Researcher: The target is the PH domain of human pleckstrin-2: TVVKQGYLAKQGHKRKNWKVRRFVLRKDPAFLHYYDPSKEENRPVGGFSLRGSLVSALEDNGVPTGVKGNVQGNLFKVITKDDTHYYIQASSKAERAEWIEAIKKLT

The starting nanobody, numbered sequentially along its chain, is: EVQLVESGGGLVQPGRSLTLSCAASGFPNRDMLMGWYRQAPGKQRELVAAILGNVASYADSVKGRFTISRDNAKNSIYLQMNSLRPEDTALYYCAAAETNPFLFKYWGQGTQVTVSS

Predicted starting complex, target first:
């Protein structure tokens, strides 16, 4: 069941570059998938379970070294149960808050 | 209330460049995903480039040749198309998505790009 979806920027794990992704938040099971917006394929680029995960806003003074391109200051992080770190940037602080709240309800 | 108007299409030879422009009115540029779609005759419409804030993403078919950019002062986005190929021939649309919906909701009328010898 889809709970929320929208477009966010996500940092890549290998190259640490930012890419626009379509995120889909699902429940039952709680899962966050992300898709390449340029492709018609319904196969996600990736995804992870939200069970046992942590989500937090990152303020400008808490942004890790090497995380560039956050000119809007709307960064948040999801840490999965297996300790994978996802850095995500929303288009506004309000959108960031909406996503964090929605994710927290499922963790 | 949202209006998107494309311009800059035309007939060009392979290997040449074109710049498409999309003037937007009725919404703030920074809060919306904007992009360029294209549709060739008999084919499905495909997203070629998208921009969210300062972050751009591209279809594999145009990566390295096309560049999307945004000018917030003019409420406009642009598509710089270099090294054009015949397969880039299409009607190009400017599009915008609302924050909550995942689909592009607002569309321009389209501007034709024809790449031919």
């Amino acid at each position: 069941t889809v709970v929320k979806q929208g477009y966010l920027a996500k940092q890549g794990h290998k190259r640490k570059n930012w890419k626009v992704r379509r995120f889909v938040l699902r429940k039952d099971p709680a899962f966050l998938h992300y898709y390449d917006p340029s492709k018609e394929e319904n196969r996600p680029v990736g995804g992870f379970s939200l069970r046992g995960s942590l989500v937090s806003a990152l303020e400008d003074n808490g942004v890790p070294t090497g995380v560039k391109g956050n000119v809007q200051g709307n960064l948040f992080k999801v840490i999965t149960k297996d300790d994978t770190h996802y850095y995500i940037q929303a288009s506004s602080k309000a959108e960031r808050a909406e996503w964090i709240e929605a994710i927290k309800k499922l963790t | 209330e949202v209006q998107l108007v494309e311009s800059g299409g035309g007939l060009v030879q392979p290997g040449r460049s074109l710049t498409l422009s999309c003037a937007a009115s009725g919404f703030p540029n920074r809060d919306m995903l904007m992009g360029w779609y294209r549709q060739a005759p008999g084919k499905q419409r495909e997203l070629v480039a998208a921009i969210l804030g300062n972050v751009a993403s591209y279809a594999d078919s145009v990566k390295g040749r096309f560049t999307i950019s945004r000018d917030n002062a003019k409420n406009s986005i642009y598509l710089q198309m270099n090294s054009l190929r015949p397969e880039d021939t299409a009607l190009y649309y400017c599009a915008a998505a609302e924050t909550n919906p995942f689909l592009f909701k607002y569309w321009g009328q389209g501007t034709q790009v024809t790449v031919s010898s």

Modeller: Every structure and effect on binding here comes from computation, not experiment.

Researcher: The first design is S57Y/A97H. Binder Ser57 in CDR2 rests against target Val20 and hydrogen-bonds to its backbone, while Ala97 in CDR3 touches target Tyr7. Is this variant predicted to bind more strongly?

Modeller: No, predicted binding is comparable, so the starting sequence remains the working design. Tyr57 keeps touching target Val20 and reaches Asp36, Pro37 and Ser38, trading the backbone bond for hydrogen bonds to Asp36 and Ser38. His97 still meets target Tyr7. Gains and losses may cancel.

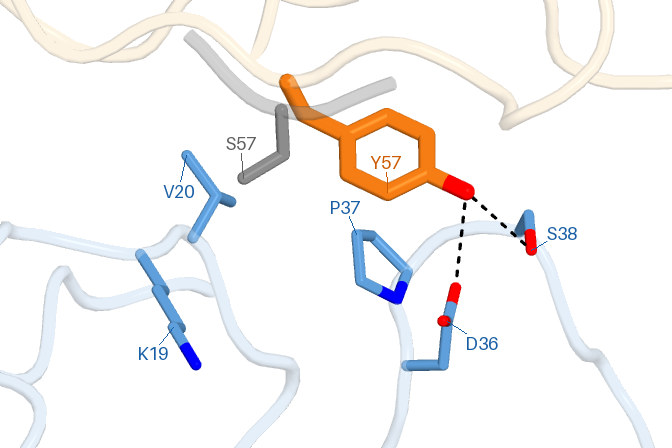
S57Y, with the old side chain gray, the new one orange, and target residues including Val20, Asp36 and Ser38 blue. In every panel, a dashed line is a polar contact in that particular model; only those that persist from model to model count as bonds in the text.

Researcher: In R30Y/V55W, Arg30 in CDR1 has no lasting contact, and Val55 in CDR2 sits against target Ala9, Trp18 and Lys19. Would this bind better or worse than the working design?

Modeller: Worse, by prediction. No reliable bound arrangement emerges, so the new contacts are unknown. Tryptophan may be too large for the valine's space, though either change could be responsible.

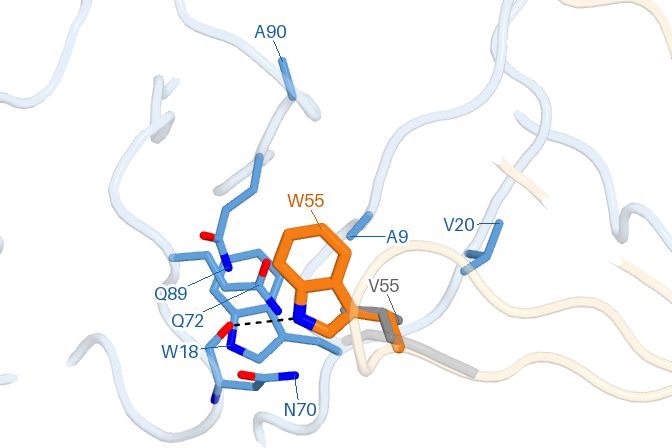
V55W with target Ala9, Trp18 and Val20.

Researcher: L52V/L103T replaces Leu52 in CDR2, which lies against target Tyr7 and Leu8, and Leu103 in CDR3, which grazes that tyrosine. Is it a predicted improvement?

Modeller: No, a predicted step backward, with the nanobody's placement uncertain. The shorter valine may fail to reach the surface that leucine covers.

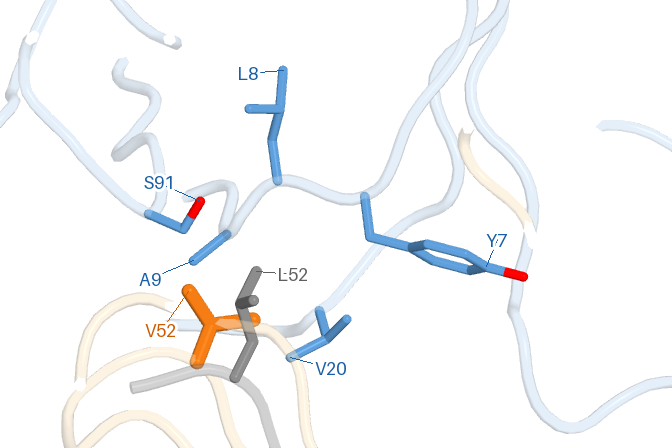
L52V with target Tyr7, Leu8 and Val20.

Researcher: L52Y/T99Q changes the same leucine along with Thr99 in CDR3, which contacts target Glu95. Better, worse or a tie?

Modeller: Worse in the prediction, and without a dependable pose. Both replacements are larger, so crowding is plausible at either position.

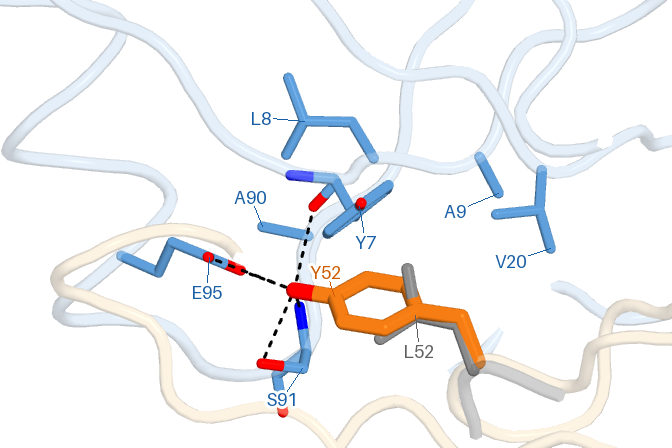
L52Y with target Tyr7, Leu8 and Ala9.

Researcher: L52S/Y58N again replaces that leucine, together with Tyr58 in CDR2, which brushes target Ser38. Does it disrupt association?

Modeller: Yes, association is predicted to suffer, and the geometry is unresolved. A small, polar serine would probably give up hydrophobic contact. Valine, tyrosine and serine all appear in poorer designs, suggesting that leucine's shape matters, although each comes with another change.

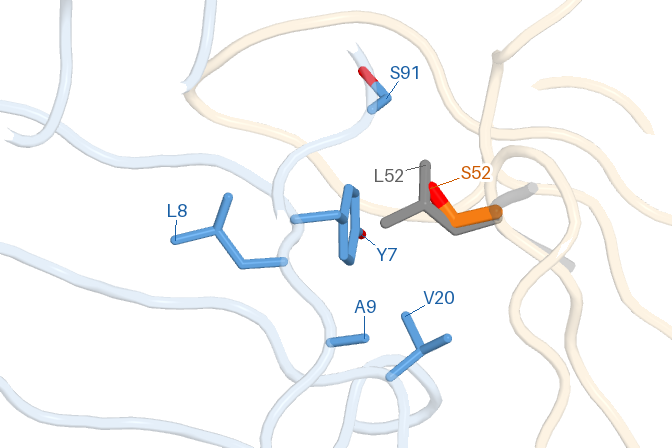
L52S with target Tyr7, Leu8 and Val20.

Researcher: S57D/F102Y alters the serine bonded to target Val20, plus Phe102 in CDR3, which leans on target Gln5 and Arg22 and hydrogen-bonds through its backbone to Tyr7. True or false: this costs some binding.

Modeller: True, predicted binding falls, and no trustworthy pose results. Aspartate's charge may sit poorly against the target backbone, or tyrosine's hydroxyl may be hard to accommodate.

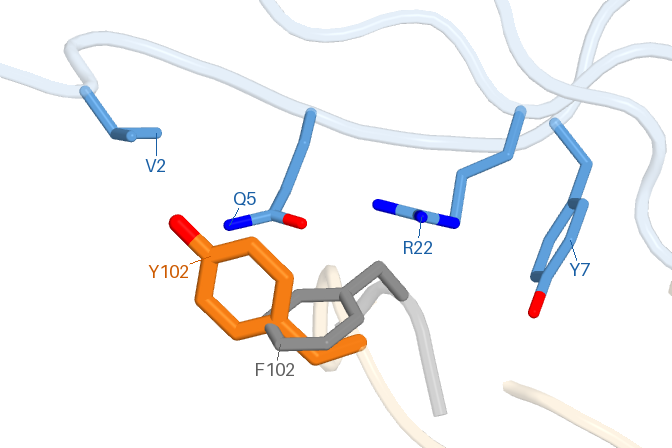
F102Y laid onto the earlier design's pose, with target Gln5, Tyr7 and Arg22.

Researcher: L33M/S57I changes Leu33 in CDR1, which touches target Tyr7, and the same serine beside target Val20. Is it predicted to bind more strongly?

Modeller: No, it is predicted to bind more weakly, with no clear placement. Isoleucine cannot make serine's side-chain hydrogen bond, and flexible methionine might fit the target tyrosine less well.

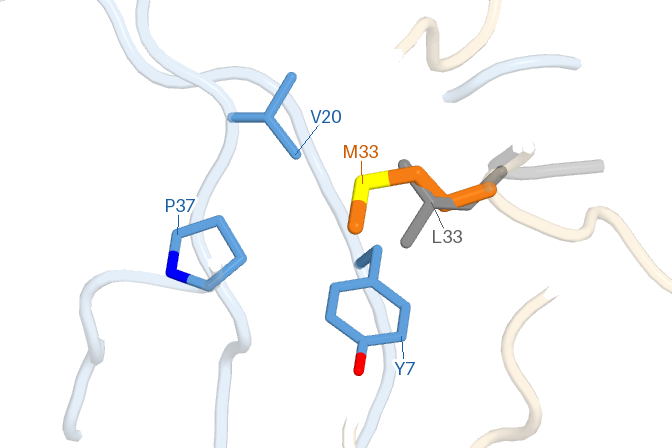
L33M with target Tyr7, Val20 and Pro37.

Researcher: S57Q/F102Y revisits the serine at target Val20 and the phenylalanine at target Gln5, Tyr7 and Arg22. Is it expected to improve on the working design?

Modeller: No, it is a computed step backward, with no reliable contacts to explain it. Glutamine is neutral, so charge at position 57 cannot account for both F102Y designs. The shared tyrosine could, as could losing serine.

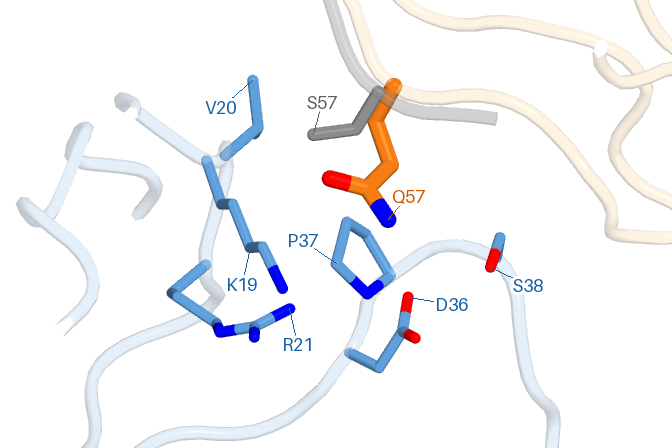
S57Q with target Val20, Asp36 and Ser38.

Researcher: L33I/N100S replaces the leucine on target Tyr7, and Asn100 in CDR3, which skims target Lys4, Gln5 and Glu98. Would it bind better or worse?

Modeller: Better, by prediction, and it becomes the working design. Ile33 stays on target Tyr7, while Ser100 lightly touches target Gln5 and Glu95. Binder Leu52 now also reaches target Val20, and the backbone of binder Asn54 hydrogen-bonds to target Asn70. The loops may settle more closely, but neither change can be credited alone.

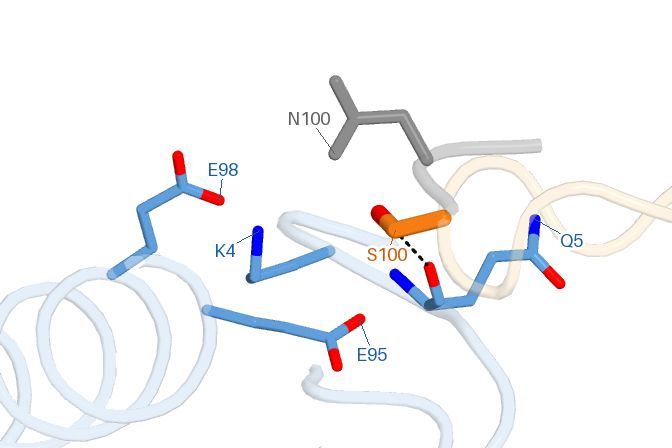
N100S with target Lys4, Gln5, Glu95 and Glu98.

Researcher: N54W/V55E changes that CDR2 asparagine bonded to target Asn70, and the valine against target Ala9, Trp18, Lys19 and Val20. Better, worse or a tie?

Modeller: Far worse in the prediction, with no convincing bound arrangement. Glutamate probably puts a charge on a largely nonpolar patch, and the bulky tryptophan may disturb the loop.

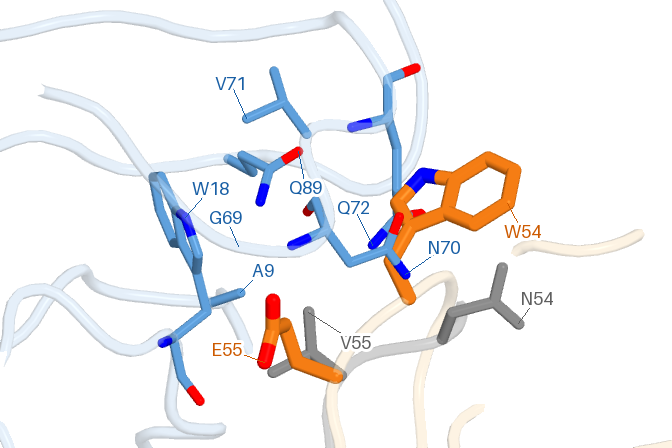
N54W/V55E laid onto the earlier design's pose, with target Ala9, Trp18 and Asn70.

Researcher: Next is T99A/F102G. Binder Thr99 now shares a backbone-to-backbone hydrogen bond with target Tyr7 and also bonds to Glu95. Binder Phe102 lies against target Gln5, Tyr7 and Arg22, with its backbone bonded to Tyr7. Does this disrupt association?

Modeller: No, predicted association improves greatly, and both changes join the working design. Ala99 keeps the backbone pairing with target Tyr7 but loses the Glu95 bond, while Gly102 only grazes target Gly6 and Tyr7. These thinner contacts do not explain the gain. Smaller side chains might let CDR3 lie along the target strand with less strain.

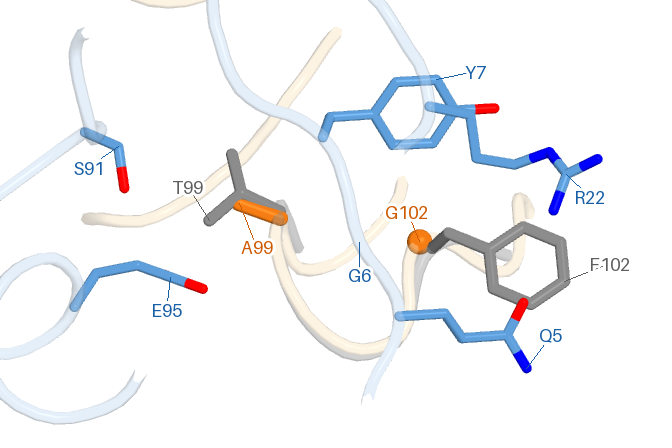
T99A/F102G with target Gln5, Tyr7, Arg22 and Glu95.

Researcher: S57A/P101K replaces the serine bonded to target Val20, and Pro101 in CDR3, which brushes target Gln5 and Gly6. True or false: this costs binding.

Modeller: True, some predicted binding is lost. Ala57 loses the hydrogen bond and just skims target Val20 and Pro37, while Lys101 grazes target Gln5. Bonds from binder Asn54 and Ser100 to target Asn70 and Gln5 also disappear, despite gains elsewhere. The missing hydroxyl or the loss of proline's rigidity could be responsible.

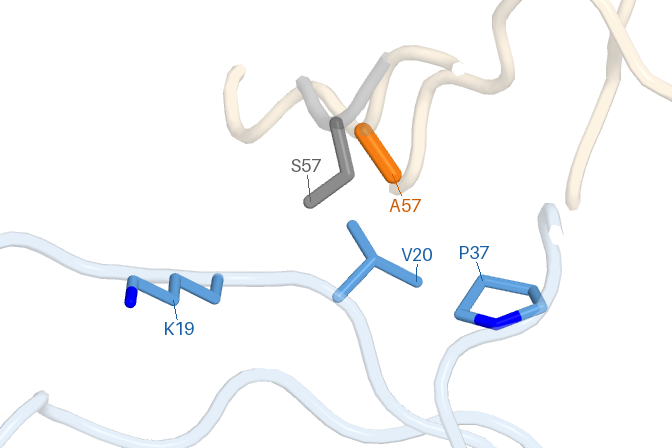
S57A with target Lys19, Val20 and Pro37.

Researcher: In N54L/S100V, binder Asn54 has its backbone bond to target Asn70, and binder Ser100 now hydrogen-bonds to target Lys4 and the Gln5 backbone. Is stronger binding predicted?

Modeller: No, predicted binding is much weaker. Those bonds vanish, leaving Leu54 faintly touching target Asn70 and Val71, and Val100 grazing target Lys4 and Glu98. Valine has no hydroxyl to offer this polar patch, and leucine may shift the CDR2 backbone.

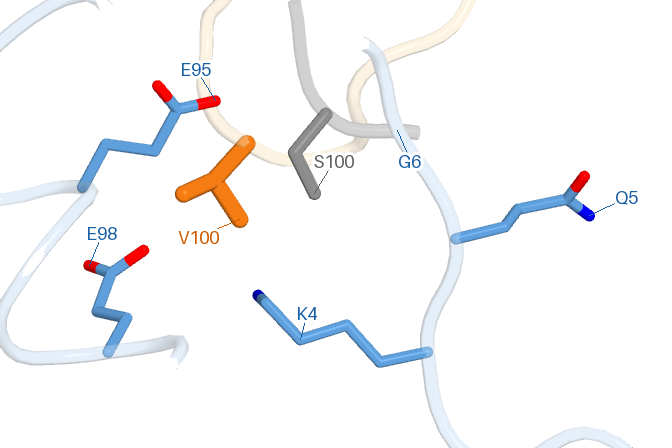
S100V with target Lys4, Gln5 and Glu98.

Researcher: A99L/P101H changes the alanine paired with target Tyr7 and the proline near target Gln5 and Gly6. Is it a predicted improvement?

Modeller: No, a large predicted step backward. Leu99 rests on target Glu95 and loses the backbone pairing, while His101 only brushes target Gln5, Gly6 and Tyr7. Binder Gly102 gains a backbone bond to target Tyr7, but the bonds to target Asn70 and Gln5 go. Extra bulk may push CDR3 out of alignment.

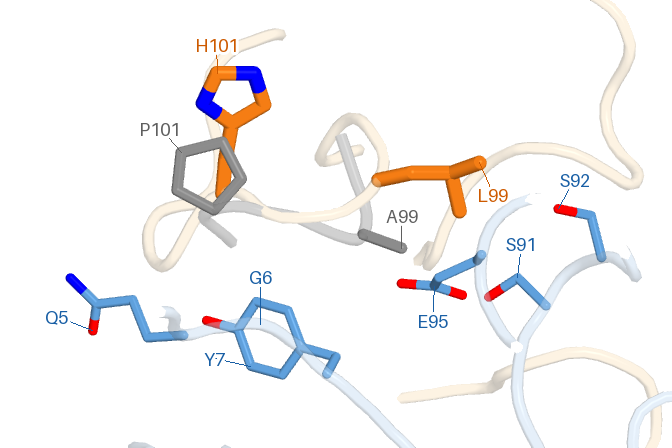
A99L/P101H with target Gln5, Tyr7 and Glu95.

Researcher: L52T/S57M replaces the leucine covering target Tyr7, Leu8 and Val20, and the serine bonded to that valine. Would it bind better or worse?

Modeller: Far worse, by prediction, and its position on the target is uncertain. Threonine probably covers less nonpolar surface, and methionine lacks serine's hydroxyl.

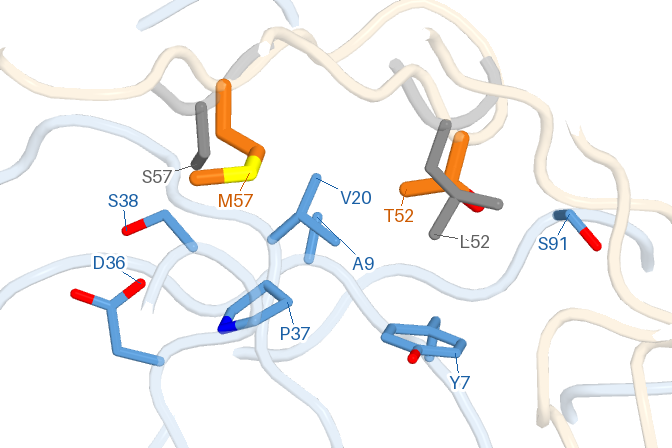
L52T/S57M with target Tyr7, Val20 and Pro37.

Researcher: In D31R/S100G, Asp31 in CDR1 hydrogen-bonds to target Ser92 and sits near the like-charged target Glu95. Binder Ser100 bonds to target Lys4 and Gln5. Better, worse or a tie?

Modeller: Far worse in the prediction. Arg31 rests against target Ser91, and the Gly100 backbone bonds to target Glu95. The old hydrogen bonds go, as do binder Ala99's pairing with target Tyr7 and binder Leu52's contact with target Val20. These losses seem to outweigh any relief of charge repulsion.

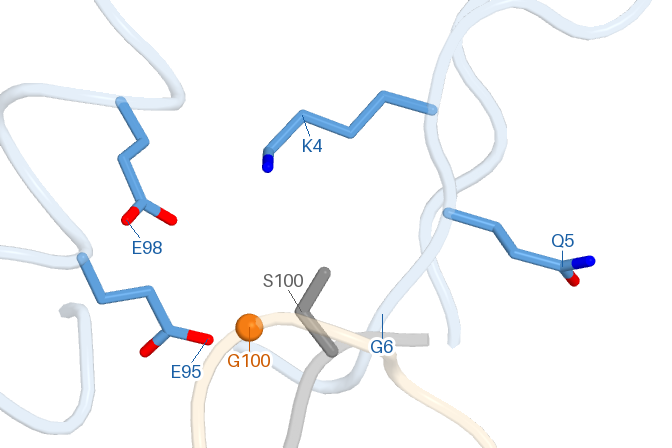
S100G with target Lys4, Gln5 and Glu95.

Researcher: Which design is best overall?

Modeller: The one carrying L33I/T99A/N100S/F102G. It is predicted to bind far better than the start, with moderate confidence in its modelled interface. Its sequence is: EVQLVESGGGLVQPGRSLTLSCAASGFPNRDMIMGWYRQAPGKQRELVAAILGNVASYADSVKGRFTISRDNAKNSIYLQMNSLRPEDTALYYCAAAEASPGLFKYWGQGTQVTVSS

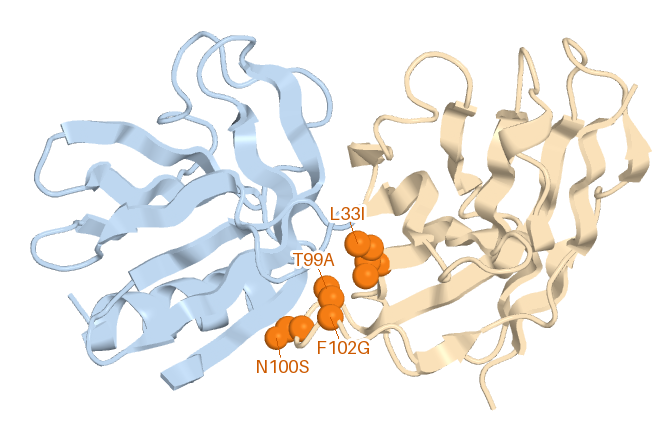
The final complex, with the target pale blue, the binder pale orange and the side chains that differ from the start as orange spheres.

Researcher: What does this target want from a binder?

Modeller: The predictions favor hydrophobic cover for target Tyr7, supplied by binder Ile33, Leu52 and Phe104, and a compact nonpolar side chain like binder Val55 against target Ala9, Trp18, Lys19 and Val20. In the framework, Leu47 meets target Pro37 and Ser38, and Asp60 forms a salt bridge with target Lys39, though neither is varied.

They also favor small residues around the backbone hydrogen bonds: binder Ser57 at target Val20, binder Ala99 at target Tyr7, and binder Ser100 at target Gln5 and the nearby Lys4, with glycine at binder position 102. Tyrosine at 57 appears tolerated, perhaps because it finds other hydrogen bonds.

The predictions argue against replacing binder Leu52, adding bulk or charge at 55, placing large hydrophobic residues at 54, enlarging 99, or removing the hydroxyl at 57 or 100. Because every design pairs its changes, each preference for a single position remains an inference.